Student: The target is the DUF35 domain-containing scaffold protein from Methanocaldococcus jannaschii.

Target sequence: MGIKYLLRDKMVVRSWRHIKERYCLIGVRCKNCGTVYFPSREICPKCRRKTEFEEIKLSGKGKVYTYSVVHVAPKDFEKQAPYVIAIIELEEGARITGQIVDCKPEDVYIGMQVEAVFRRIKEDGDDGVITYGYKFKPIEN

Starting binder: DMTFSEAIRELRQLARETDDREQREMFRAMARMLESMRDNGISDDHLDLALDYLVDQFPDTLERWLEENQ

Co-folded model of the target and the binder:
Amino acid sequence: MGIKYLLRDKMVVRSWRHIKERYCLIGVRCKNCGTVYFPSREICPKCRRKTEFEEIKLSGKGKVYTYSVVHVAPKDFEKQAPYVIAIIELEEGARITGQIVDCKPEDVYIGMQVEAVFRRIKEDGDDGVITYGYKFKPIEN
Amino acid sequence: DMTFSEAIRELRQLARETDDREQREMFRAMARMLESMRDNGISDDHLDLALDYLVDQFPDTLERWLEENQ
């Protein structure tokens, strides 16, 4: 089962992820084991079977579980890098991937407290469509 | 159970097979993002979460490619 199948599967799930998941961080909790996931799914990875799920509103607050500084420089546009992609462990236990923003890449560390912020994902708005989603910023005290 | 290395290899192969510049650049960018994550020690257990992120970065280009390559 190759990468094409995995990408197709993710795009099918993405097309069913509605405004509520993008704007309200609605995840799911497995009724069998209690594990919380984002985004939604039919098969609980921990139980390794199809289970019943219930919706759960996620706070958007969590910590950096692990991260990578991406040094991607298109040959014509080196100013777009570096940026940080992180796995965030939310307070509810779910893990989500997102970009860390509003801080320098060198200031990111494992365990850093972060919160979801709503940001424009597409800069150009192809065909007048603007896509929004969550990135993560440090929680300042 | 696909690994980061396997995903990177397949994405680079898709880039080599793809004539459209925008779609080719998408696959290259995806491979570089996964490579950076792997090289910084992110476990293969998180590939699924990494793919969630990737599809959100290129929704229109990826959708078009999938339609053309059914």

Tutor: The structures and binding outcomes here are computational estimates, and none has been measured.

Student: The first step changes the binder by Ala7→Val, Glu10→Tyr, Arg32→Leu and Leu49→Ile. On the target, Ala7 grazes Ile3, Glu10 hydrogen-bonds to Ile3's backbone, Arg32 meets Val72, and Leu49 contacts Ile87, Arg95 and Thr97. What happens?

Tutor: Predicted binding is essentially unchanged, so the starting design stays. Leu32 adds target Pro74 and Ile49 adds target Ile96, but Tyr10 loses the hydrogen bond. Gains and losses may cancel.

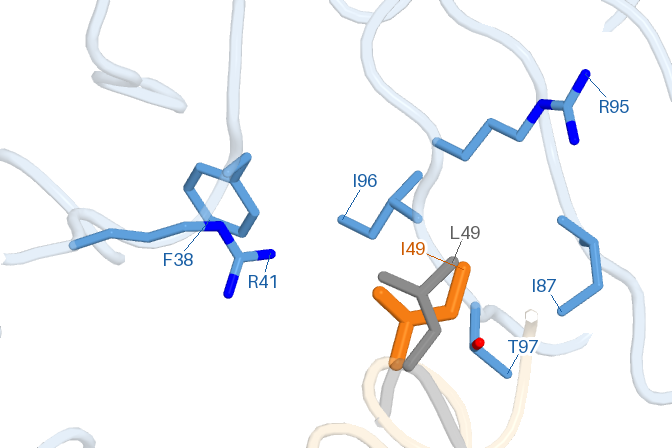
Leu49→Ile near target Ile87, Arg95 and Ile96, with the old side chain gray, the new orange and target residues blue. Here and below, any dashes link polar atoms that lie close in one sampled model; the description keeps to bonds found in a majority of the models.

Student: What about Asp48→Pro? The aspartate forms salt bridges with target Lys10 and Arg41.

Tutor: It comes out level in the prediction and is dropped. Proline only brushes Lys10, so those bridges seem dispensable, though a new one between binder Glu22 and target Lys75 may compensate.

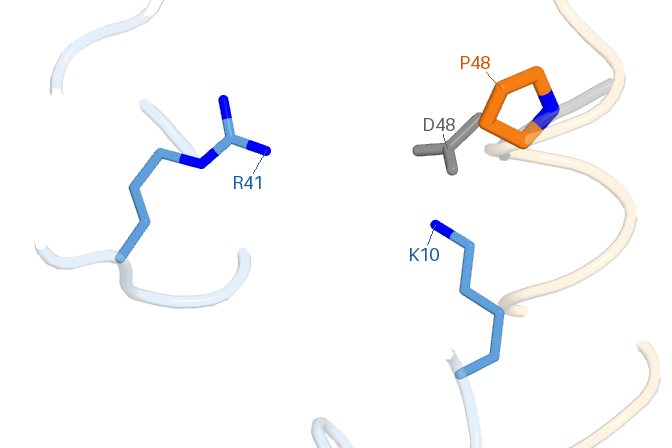
Asp48→Pro beside target Lys10 and Arg41.

Student: Suppose Asp48→Pro joins Glu10→Gln, His46→Tyr and Glu63→Asp? His46 rests on target Tyr65 and Ile87 and hydrogen-bonds to Arg95, while Glu63 grazes target Met11.

Tutor: Again, predicted binding hardly moves, and nothing is kept. Gln10 and Tyr46 preserve their predecessors' contacts. Asp63 gains a salt bridge to target Arg14 as binder Asp56 loses its own, perhaps an even trade.

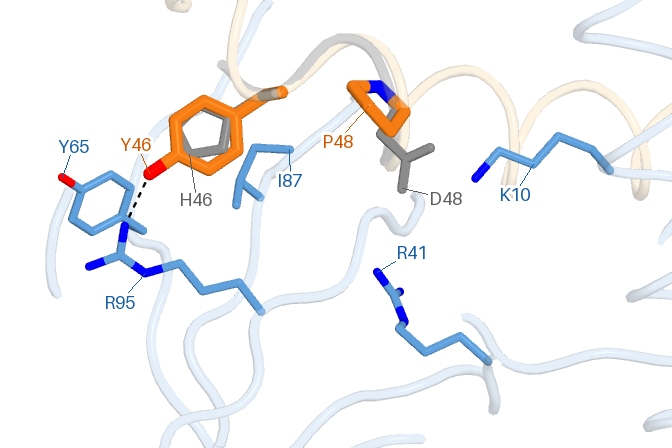
His46→Tyr and Asp48→Pro with target Lys10, Arg41, Tyr65 and Arg95.

Student: Binder Ser36 hydrogen-bonds to target Ser68 and Val69 and touches Val70. How does Ser36→Val fare?

Tutor: It is expected to reduce affinity. Valine still touches Val70, but the hydrogen bonds vanish, as does binder Asn40's bond to Ser68. Its branched side chain may crowd this target strand.

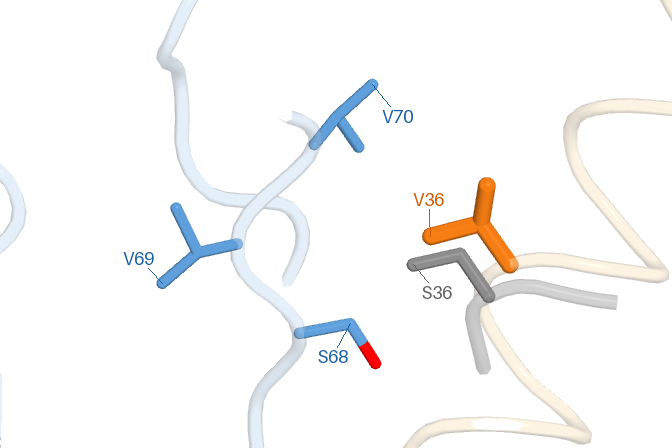
Ser36→Val against target Ser68, Val69 and Val70.

Student: And Ser36→Ala, at the same spot?

Tutor: Predicted binding is about the same, so serine stays. Alanine retains just the backbone hydrogen bond to target Ser68, suggesting that smallness matters more here than the hydroxyl.

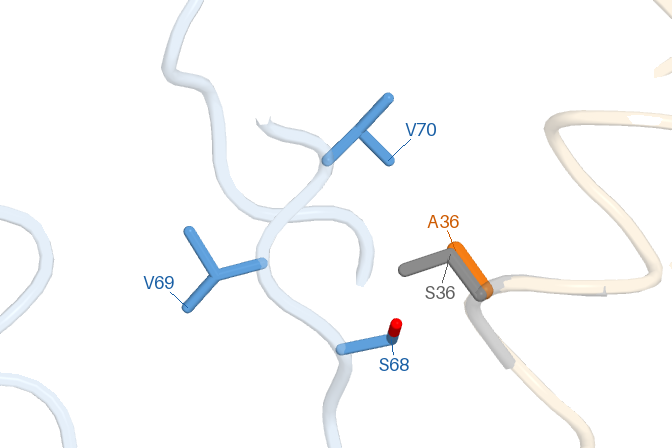
Ser36→Ala against target Ser68, Val69 and Val70.

Student: Binder Met37 contacts target Ser68 and Ile85, and its backbone hydrogen-bonds to Ser68. What does Met37→Ile do?

Tutor: It gives a poorer predicted binder. Isoleucine touches Ser68 but loses the bond and Ile85, probably because it lacks methionine's flexible reach.

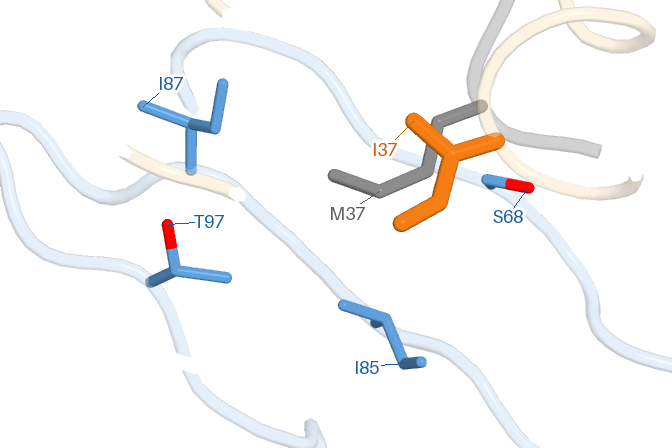
Met37→Ile near target Ser68 and Ile85.

Student: How about His46→Leu, where histidine meets target Tyr65, Ile87 and Arg95?

Tutor: The prediction is roughly a tie, and histidine remains. Leucine still lies against Tyr65 and Ile87 but cannot hydrogen-bond to Arg95, so that bond appears inessential.

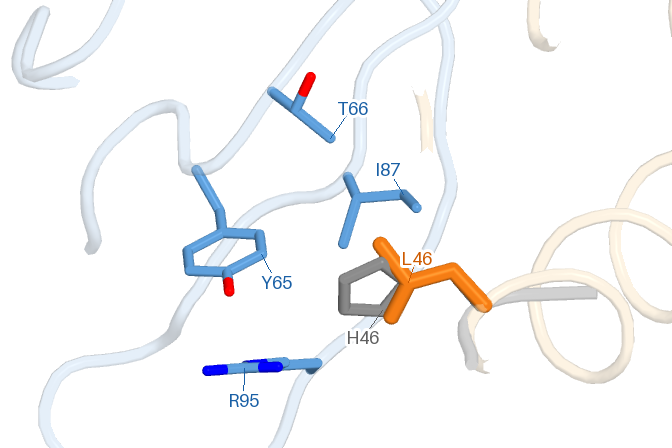
His46→Leu among target Tyr65, Ile87 and Arg95.

Student: Next come Ser36→Gln, His46→Asp, Leu51→Phe and Pro59→Gly. Leu51 sits against target Ile3, Leu6 and Lys10, and Pro59 against target Arg14.

Tutor: This set comes out behind in the prediction. The binder shifts, Phe51 adds target Leu7, and Asp46 pairs with target Arg95 but leaves Ile87. Gln36 no longer hydrogen-bonds to target Ser68, and glycine may loosen the binder's fourth helix. No single replacement can be blamed.

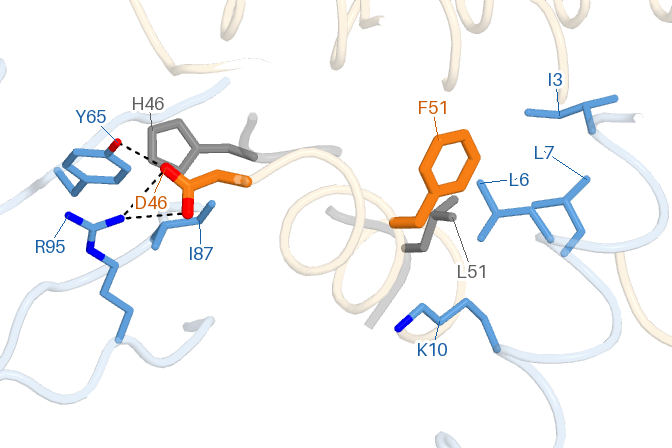
Leu51→Phe and His46→Asp with target Leu7, Lys10, Tyr65 and Arg95.

Student: What of Ala29→Gly, Asn40→Arg, His46→Tyr and Tyr53→Leu? Ala29 has no lasting contact, Asn40 hydrogen-bonds to target Ser68, and Tyr53 lies on target Ile85, Thr97 and Gly98.

Tutor: Predicted binding is improved, making this the best design so far. Arg40 hydrogen-bonds to target Tyr67's backbone and touches Ile110, while Leu53 trades target Gly98 for Ala86 and Ile87. Binder Ser36 gives up its earlier hydrogen bonds. Leucine may fit this nonpolar strand better than tyrosine, but the credit belongs to the group.

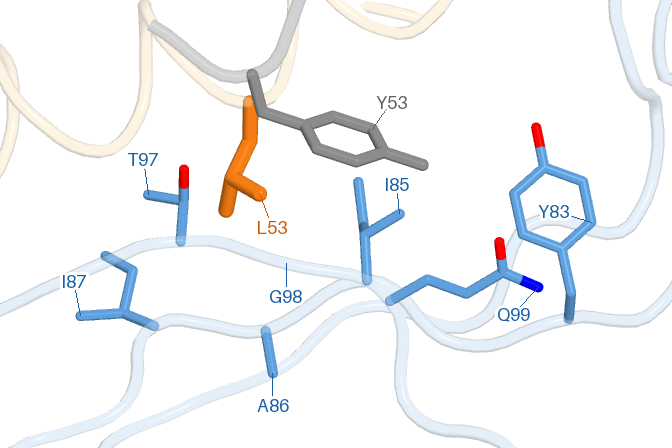
Tyr53→Leu beside target Ile85, Ala86, Ile87 and Thr97.

Student: From there, what about Glu25→Arg, Tyr46→Asp, Leu53→Tyr and Trp65→Tyr? Glu25 has no steady partner, Tyr46 contacts target Tyr65, Ile87 and Arg95, and binder Trp65 touches target Lys4.

Tutor: Together they are expected to reduce affinity. Although Arg25 forms a salt bridge with target Asp76, Asp46 keeps only Ile87, and Tyr53 loses target Ala86 and Ile87. Poorer packing on these strands is a plausible cause.

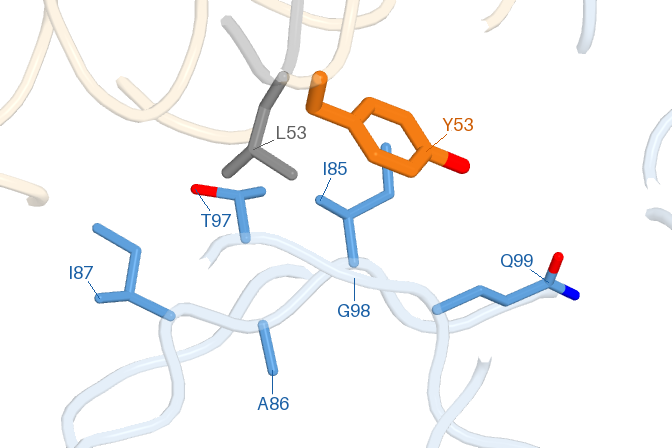
Leu53→Tyr near target Ile85, Thr97 and Gly98.

Student: And Glu22→Trp with Val55→Phe? Glu22 skims target Lys75, and Val55 nestles against target Lys10 and Met11.

Tutor: Predicted binding is reduced. Trp22 settles on Lys75 and Phe55 adds target Arg14, while binder Pro59 loses Arg14 and binder Met33 loses target Ile85. The large rings may displace neighbors, though the contacts give no clear explanation.

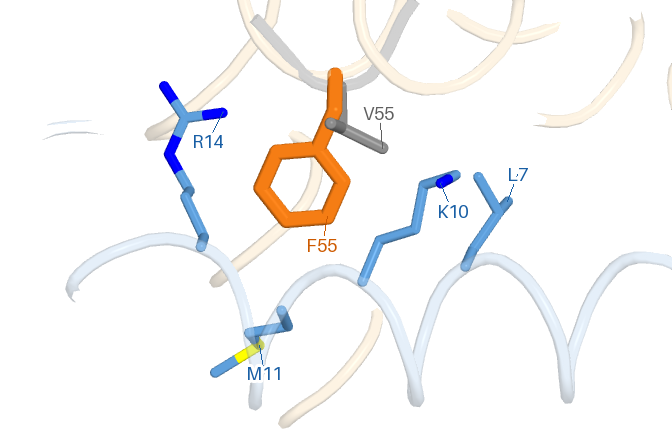
Val55→Phe with target Lys10, Met11 and Arg14.

Student: What does Tyr46→Gln do alone? It removes the ring lying against target Tyr65, Ile87 and Arg95.

Tutor: It yields a better predicted binder and is carried forward. Gln46 merely grazes Arg95, but the binder repositions: its Arg21, Glu22 and Met33 now reach target Val72, Pro74 and Tyr67, respectively. The benefit probably comes from that new placement.

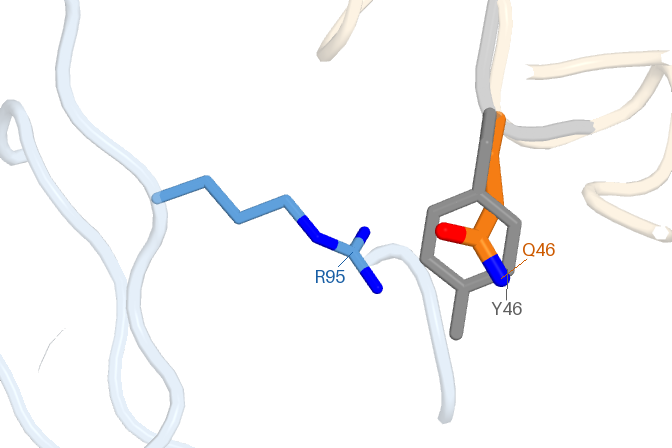
Tyr46→Gln near target Arg95, with the old binder superimposed on the new pose.

Student: Then consider Arg40→Asn, Leu53→Tyr, Asp60→Pro and Glu67→Lys. Arg40 now hydrogen-bonds to target Tyr65's backbone, and Leu53 contacts target Ile87, Arg95, Ile96 and Thr97. Asp60 pairs with target Lys122, and Glu67 has no stable contact.

Tutor: This comes out far behind in the prediction. The binder shifts again, Asn40 returns to target Ser68, Tyr53 lies on target Tyr83, Ile85 and Thr97, and Pro60 loses the salt bridge. The reversions at 40 and 53 may undo the favorable placement, but neither is tested alone.

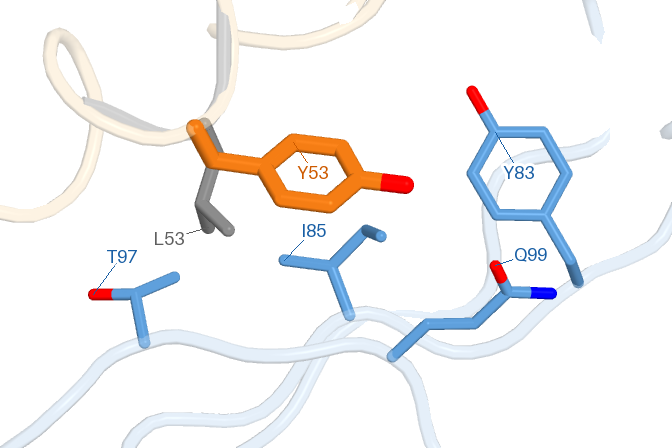
Leu53→Tyr near target Tyr83, Ile85 and Thr97, with the old binder superimposed on the new pose.

Student: What about Leu53→Gln with Phe58→Gln? Leu53 has those same contacts, and Phe58 rests on target Val70.

Tutor: The pair is expected to enhance affinity slightly and is kept. Gln53 preserves leucine's contacts and adds hydrogen bonds to the backbones of target Phe38, Arg95 and Thr97, and to Thr97's side chain. Gln58 only brushes target Val70 and Tyr83. Gln53's amide plausibly helps by satisfying polar groups, though its effect is not isolated.

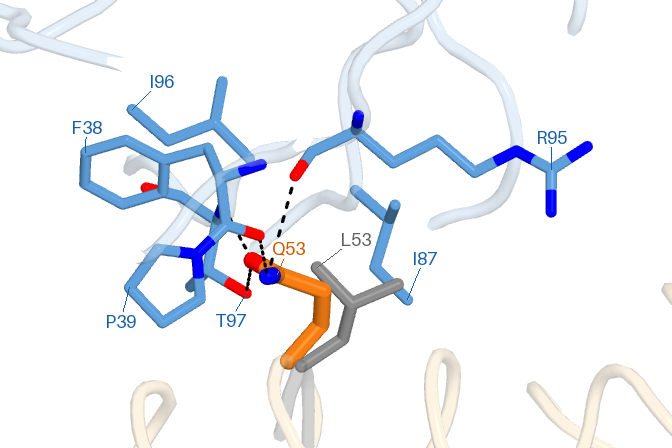
Leu53→Gln among target Phe38, Ile87, Arg95 and Thr97.

Student: Which design is best overall?

Tutor: The one carrying Ala29→Gly, Asn40→Arg, His46→Gln, Tyr53→Gln and Phe58→Gln. It is a far better predicted binder than the start, with a confidently modelled interface.

Final binder: DMTFSEAIRELRQLARETDDREQREMFRGMARMLESMRDRGISDDQLDLALDQLVDQQPDTLERWLEENQ

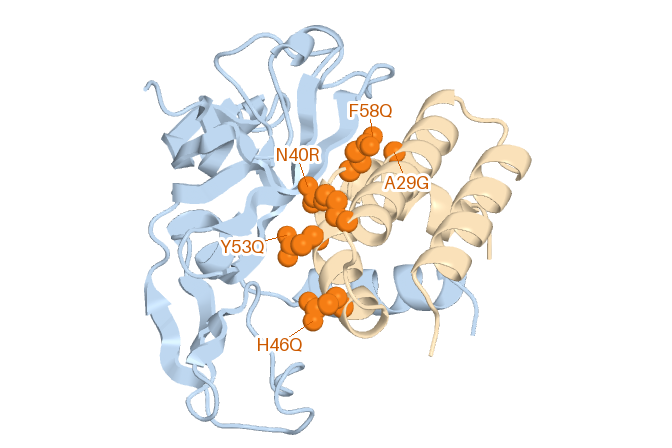
The whole final complex, with the target pale blue, the binder pale orange and side chains that differ from the start as orange spheres.

Student: So what does this target want from a binder?

Tutor: The predictions favor a design that covers the target's N-terminal helix with nonpolar side chains, including binder Leu51, Val55, Leu62 and Leu66. Binder Asp48, Asp52 and Asp56 complement target Lys10, Arg41 and Arg14, although Asp48 appears replaceable in the starting design.

Along the target's strands, they favor a small residue at binder position 36, methionine at 37 and, within the combinations tried, arginine at 40 and leucine or glutamine at 53. Glutamine there offers both packing and hydrogen bonds. At 46, glutamine is preferred to tyrosine despite touching less.

They argue against valine at 36 and isoleucine at 37, and less certainly against aspartate at 46, tyrosine at 53 and large rings at 22 and 55 together. Extra contacts alone do not ensure better predicted binding.